Biochemist: The target is carbon monoxide dehydrogenase from Bacilli, possibly just one domain: MVKGIHCVELDKPVSDIWNFVSDMNNWAPLVPGYVSHQIIDDRHSVWIIHGDIGIMERTVTLNVEIVEYIETETIIFQMATSNETCKGEGYFEVEALNGTKSKMKGCLQVHIKGMIGTMVNPVLKTLIPKVGKDFTEKIAANIMDRETARATI

The starting design is a 71-residue minibinder: NSFAVAFKALFLIIIFAIEIEEREKKIKKLKKKKKKKKKKEEEELEKELEELMGRFFRHLAELLAEVLREQ

Where does it sit?

Structural biologist: Its first helix lies between the target's strands, around I49, I53, V60 and C86, and a helical stretch running from I116 to K138. Its second helix covers target M119, V120 and V123. The site is mostly hydrophobic, with R58, K130 and D134 supplying charges. All the structures and outcomes here are computed predictions, and real binding may differ.

Biochemist: What does Q71E do in the first step?

Structural biologist: The ranking hardly moves. The binder's terminal glutamine only grazes target K130, and glutamate forms a salt bridge with it, perhaps worth little at a mobile chain end. The starting design remains the baseline.

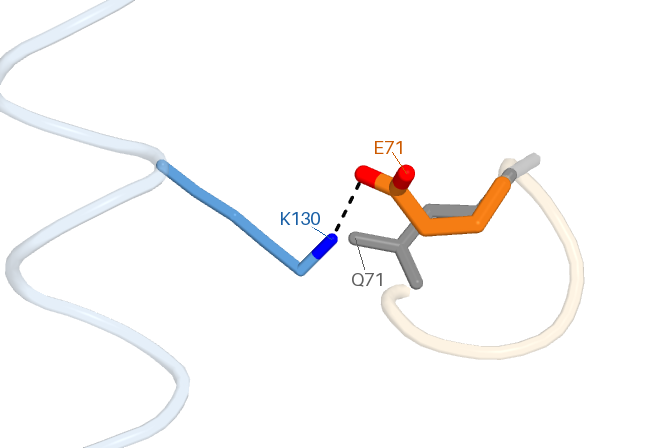
Q71E beside target K130, with the old side chain gray, the new one orange and target residues blue. These views use one predicted model apiece and draw its polar contacts as dashes; only those that persist from model to model count as bonds in the text.

Biochemist: And E21D+E22K+F56M?

Structural biologist: It ranks about the same and is not kept. Binder D21 gains a hydrogen bond to target T85, while K22 gives up the salt bridge to target R58. On the second helix, methionine retains phenylalanine's contact with target V120 and adds I116. Gains and losses may cancel.

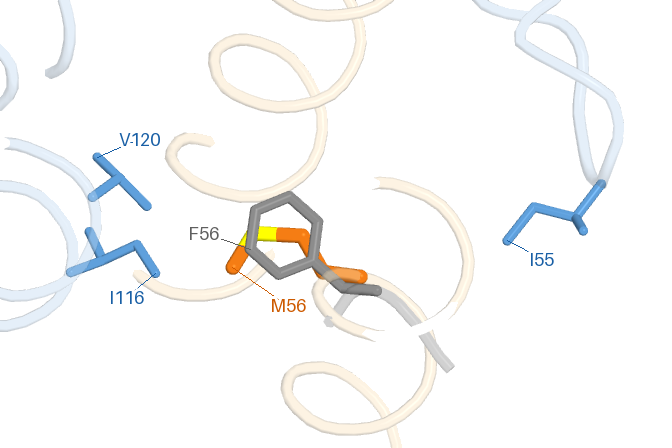
F56M with target I55, I116 and V120.

Biochemist: What about E21N+K35D+H59E?

Structural biologist: Predicted affinity increases, making this the baseline. Binder N21 hydrogen-bonds to target T85, which glutamate only brushed. Loop position 35 stays clear of the target. Binder E59 still rests on target I55 but lacks histidine's hydrogen bond to the I53 backbone. No single mutation can be credited.

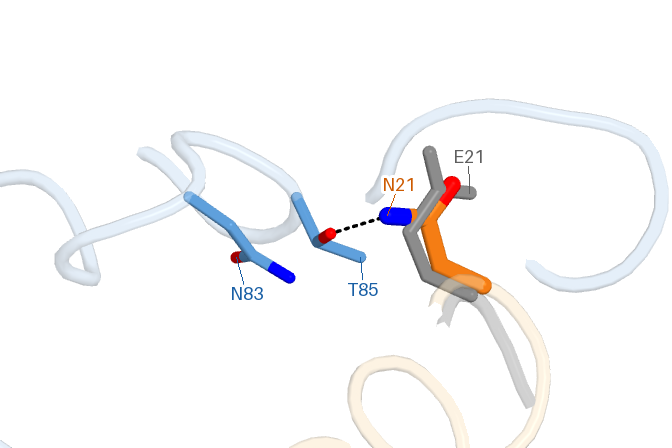
E21N with target N83 and T85.

Biochemist: How does F11V+I14T+M53V fare?

Structural biologist: It ranks worse, so it is dropped. Binder F11 spreads over target I49, H50, G51 and V60, whereas valine scarcely reaches G51. Threonine at 14 keeps target C86 and adds V60, but brings a hydroxyl into greasy surroundings. Valine at 53 loses methionine's hold on target I116 and M119. Reduced hydrophobic packing is the likely cost.

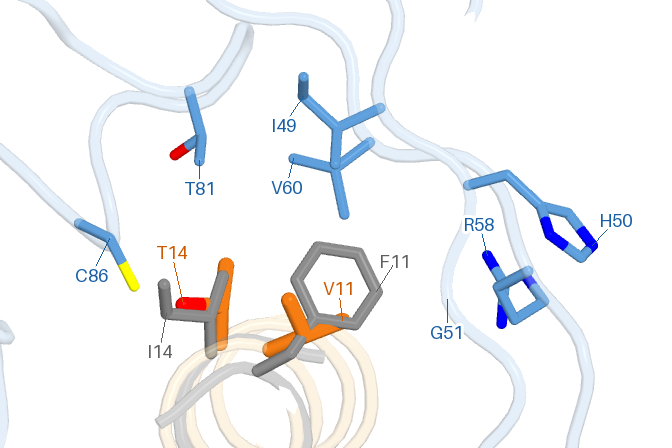
F11V and I14T with target I49, H50, G51, V60 and C86.

Biochemist: What happens with F3K?

Structural biologist: Predicted affinity is essentially unchanged, and the baseline stands. The ring near the binder's N-terminus lies against target P32, D134 and F135, and lysine retains only D134. That packing seems dispensable.

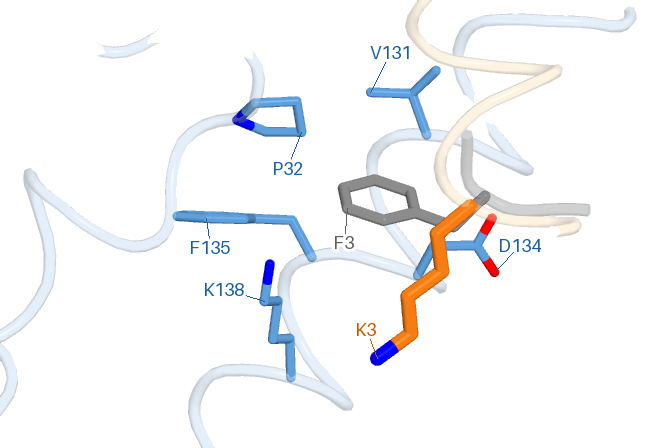
F3K with target P32, D134 and F135.

Biochemist: And E22Q?

Structural biologist: This ranks level with the baseline and is set aside. Neutral glutamine loses the salt bridge to target R58 and finds no lasting partner, suggesting that this charge pair contributes little.

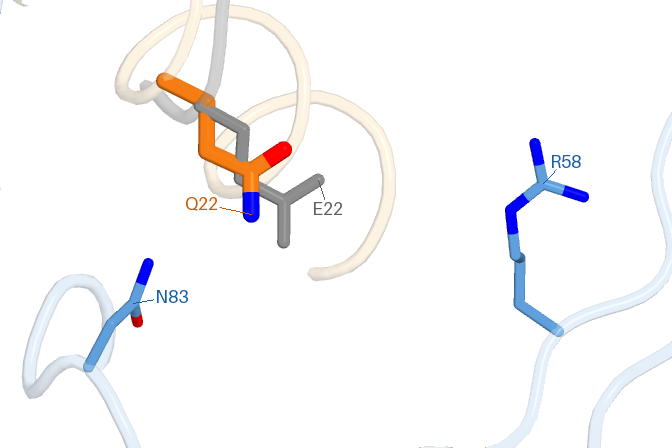
E22Q with target R58 and N83.

Biochemist: What comes of L10Y+I15R+I18Q?

Structural biologist: Predicted affinity decreases sharply, and it is discarded. In the baseline, binder L10 contacts target I128 and V131, I15 contacts M56 and R58, and I18 contacts R58, V60 and T81. The variant has no reliably predicted placement, so its contacts cannot be read. Tyrosine might crowd the site, or arginine might repel target R58, but these are guesses.

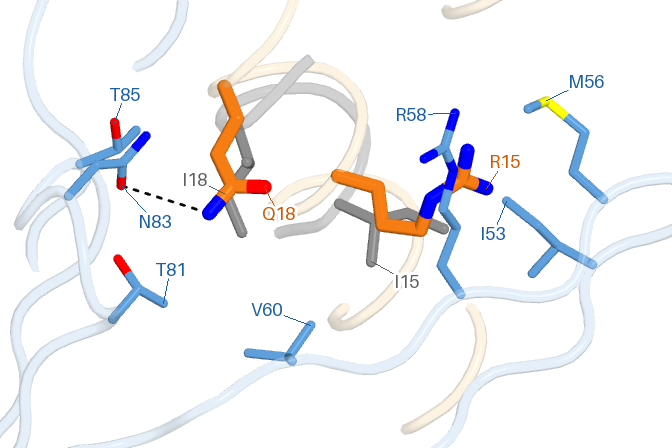
I18Q and I15R with target M56, R58, V60 and T81.

Biochemist: What about F3H?

Structural biologist: The ranking holds steady, as does the baseline. Like lysine, histidine keeps target D134 and lets go of P32 and F135, so this position appears tolerant of polar residues.

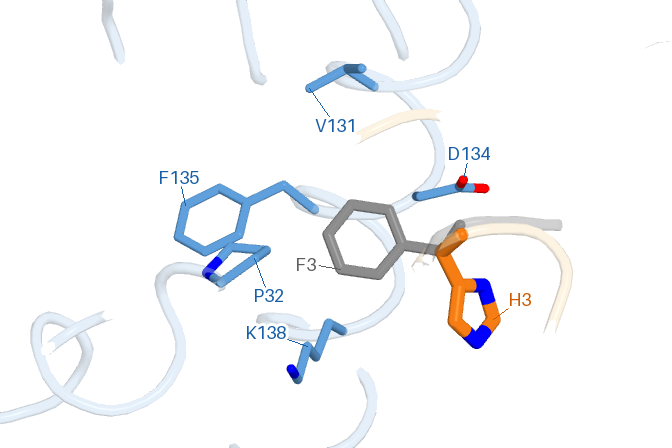
F3H with target P32, D134 and F135.

Biochemist: And F16K?

Structural biologist: It ranks better and becomes the baseline. Binder F16 by now only skims target M56, and lysine has no stable contact. Nearby, binder F7 picks up target I49 and F11 picks up R58, while other contacts disappear. Replacing an underused hydrophobic ring with a soluble, helix-friendly residue may help, though the contacts don't settle it.

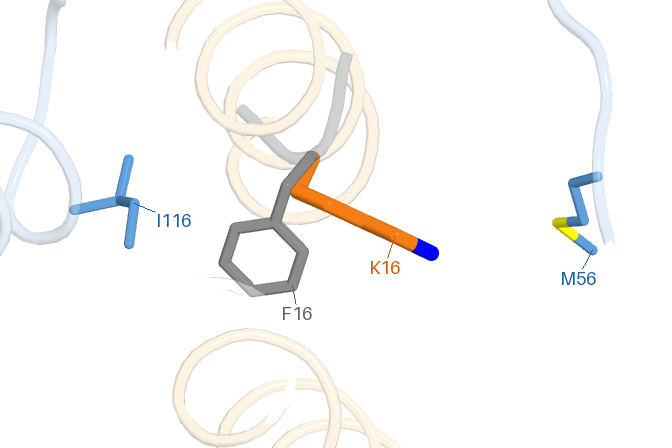
F16K with target M56 and I116.

Biochemist: What does I18G do?

Structural biologist: Predicted affinity increases, and the mutation is carried forward. Isoleucine presses against polar target T81 and T85, while glycine only just meets N83 and T85. Binder I13 now reaches target I112, I15 reaches I53, and E19 forms a salt bridge with R58, although a few other contacts go. Glycine usually weakens a helix, but here less bulk may let it settle into the site.

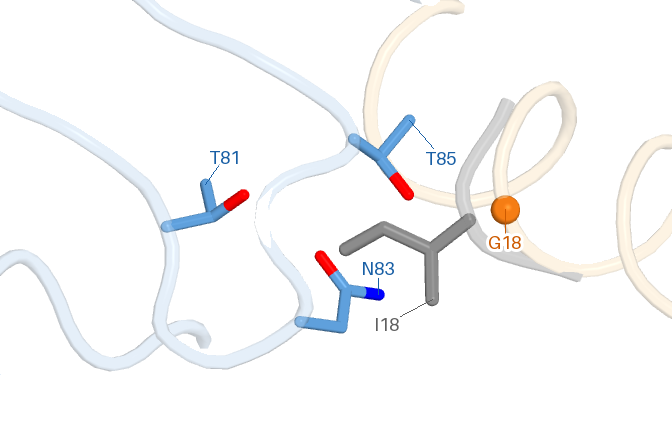
I18G with target T81, N83 and T85.

Biochemist: How about A6R?

Structural biologist: That ranks worse and is not adopted. Binder A6 sits against target K130. Arginine reaches L127 and forms a salt bridge with D134, but puts positive charge beside K130, and binder S2 loses its hydrogen bond to that lysine. Repulsion and crowding probably outweigh the bridge.

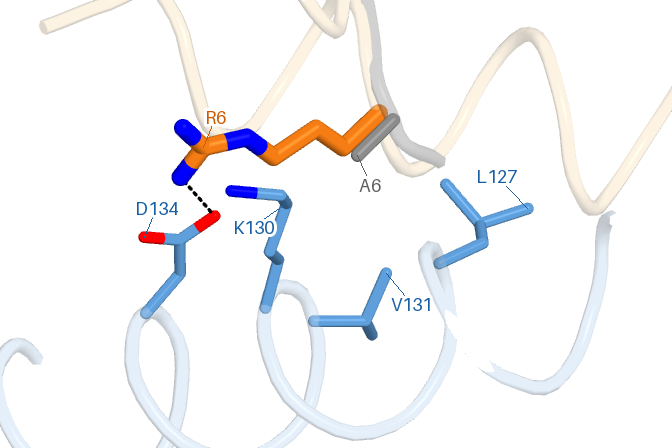
A6R with target L127, K130 and D134.

Biochemist: And L64Q, on the second helix?

Structural biologist: There is no real change in predicted affinity, so leucine stays. It lies against target V123 and T126. Glutamine keeps V123 and hydrogen-bonds to T126, apparently an even trade.

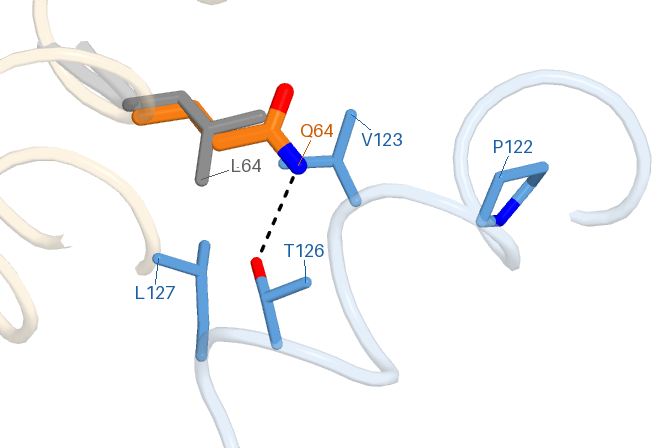
L64Q with target V123 and T126.

Biochemist: What about F7M?

Structural biologist: The two rank alike, and phenylalanine stays. Its ring contacts target P32 and I49, whereas methionine contacts P32 and V131. A flexible hydrophobic chain seems an adequate substitute.

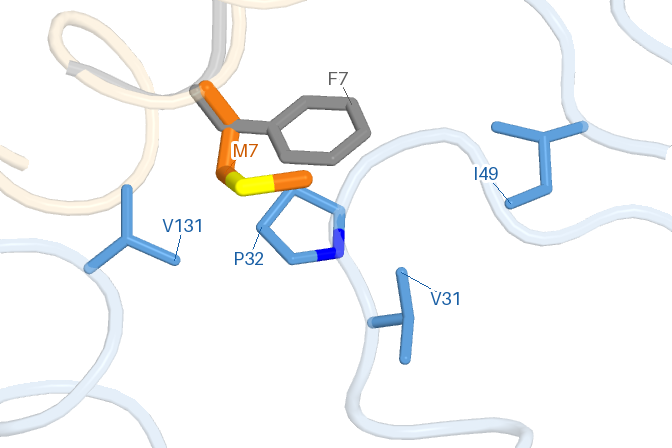
F7M with target P32, I49 and V131.

Biochemist: How does A17I fare?

Structural biologist: Far worse in the ranking, so alanine remains. It touches target I116, and isoleucine adds I112. However, binder I13 loses I112, and N21 loses its hydrogen bond to the backbone of target K113. The branched side chain probably wedges its neighbours away.

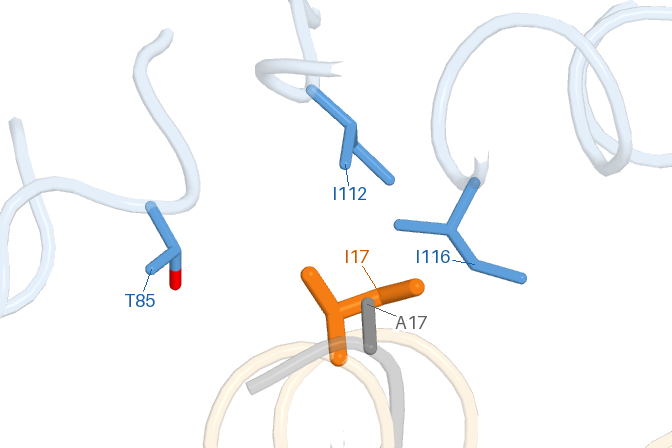
A17I with target T85, I112 and I116.

Biochemist: What does Q71E do on this baseline?

Structural biologist: Again the ranking barely shifts, and it is not kept. Glutamine and glutamate both lean on target K130, this time without a salt bridge.

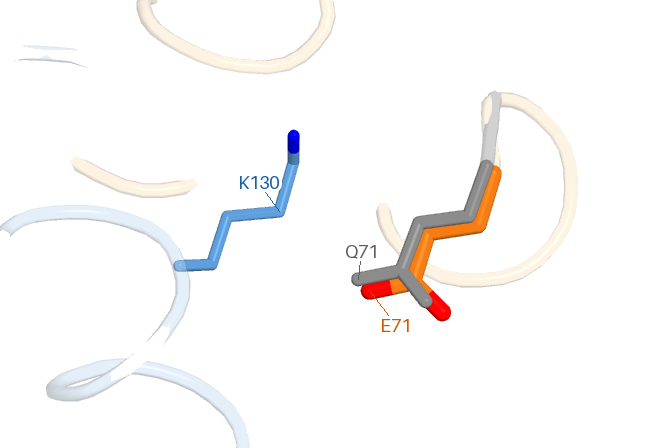
Q71E with target K130.

Biochemist: And A9V+I14T+M53V?

Structural biologist: Predicted affinity decreases, leaving the baseline in place. Binder positions 9 and 14 keep target L127 and C86 respectively, but valine at 53 loses M119 and only grazes I116. Both steps containing I14T+M53V rank worse, which casts suspicion on that pair without separating them.

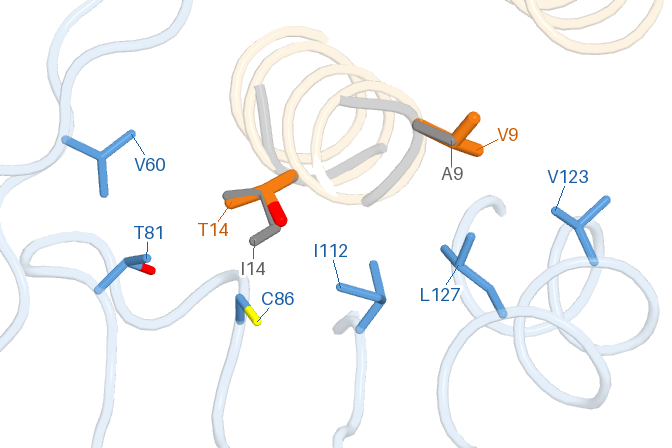
I14T and A9V with target C86 and L127.

Biochemist: What about A6R+R55A+Q71E?

Structural biologist: It ranks worse and is dropped. Binder position 55 has no lasting target contact either way, and E71 forms a salt bridge with target K130. Arginine at 6 again pairs with target D134 while crowding K130, which loses its bond to binder S2. Since A6R alone also ranks worse, it is the likeliest cause.

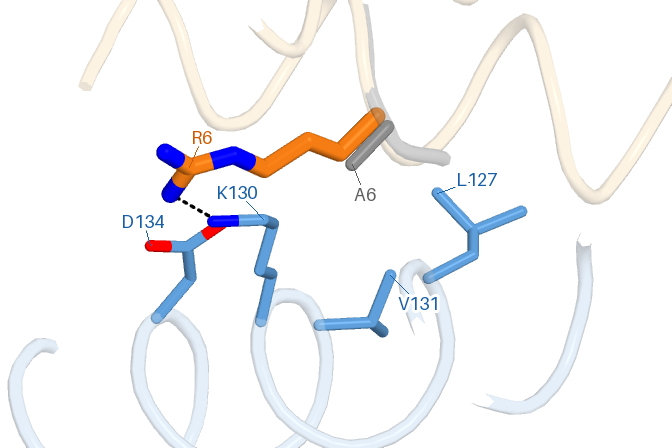
A6R with target L127, K130 and D134.

Biochemist: Which design comes out best?

Structural biologist: The one carrying F16K+I18G+E21N+K35D+H59E, which ranks far better than the start and has a confidently predicted interface: NSFAVAFKALFLIIIKAGEINEREKKIKKLKKKKDKKKKKEEEELEKELEELMGRFFRELAELLAEVLREQ

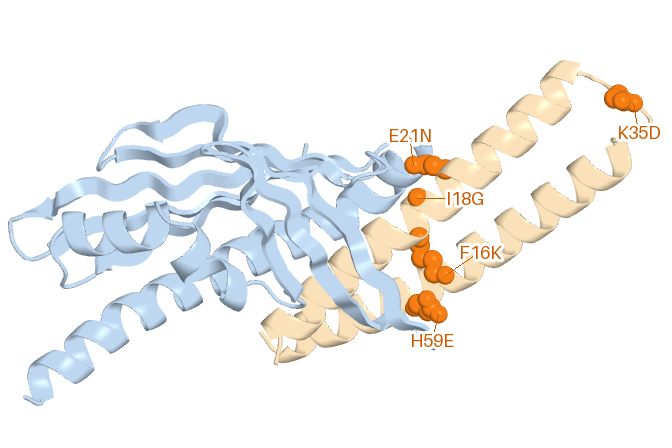
The final complex, with the target pale blue, the binder pale orange and side chains that differ from the start as orange spheres.

Biochemist: So what does this target want from a binder?

Structural biologist: The predictions favor a hydrophobic face on the first helix. Binder F11 spreads across the target strands around I49 and V60, supported by I15, while L10 meets target I128, I13 meets I112 and L124, and I14 meets C86. On the second helix, binder M53, F56, F57 and L60 cover target I116, M119, V120 and V123. Evidence for these positions comes from contacts and combined mutations, so their individual importance is uncertain.

Small residues are favored at binder positions 6, 17 and 18, and lysine over phenylalanine at 16. Polar contacts complete the interface: binder S2 with target K130, E19 with R58, and N21 with the K113 backbone. Binder positions 3, 22, 64 and 71 tolerate the polar replacements tried, and 7 accepts methionine.

The predictions argue against bulk at 17, arginine beside target K130, and shrinking or polarizing several core side chains together. An added salt bridge alone is not enough to raise predicted affinity in these steps.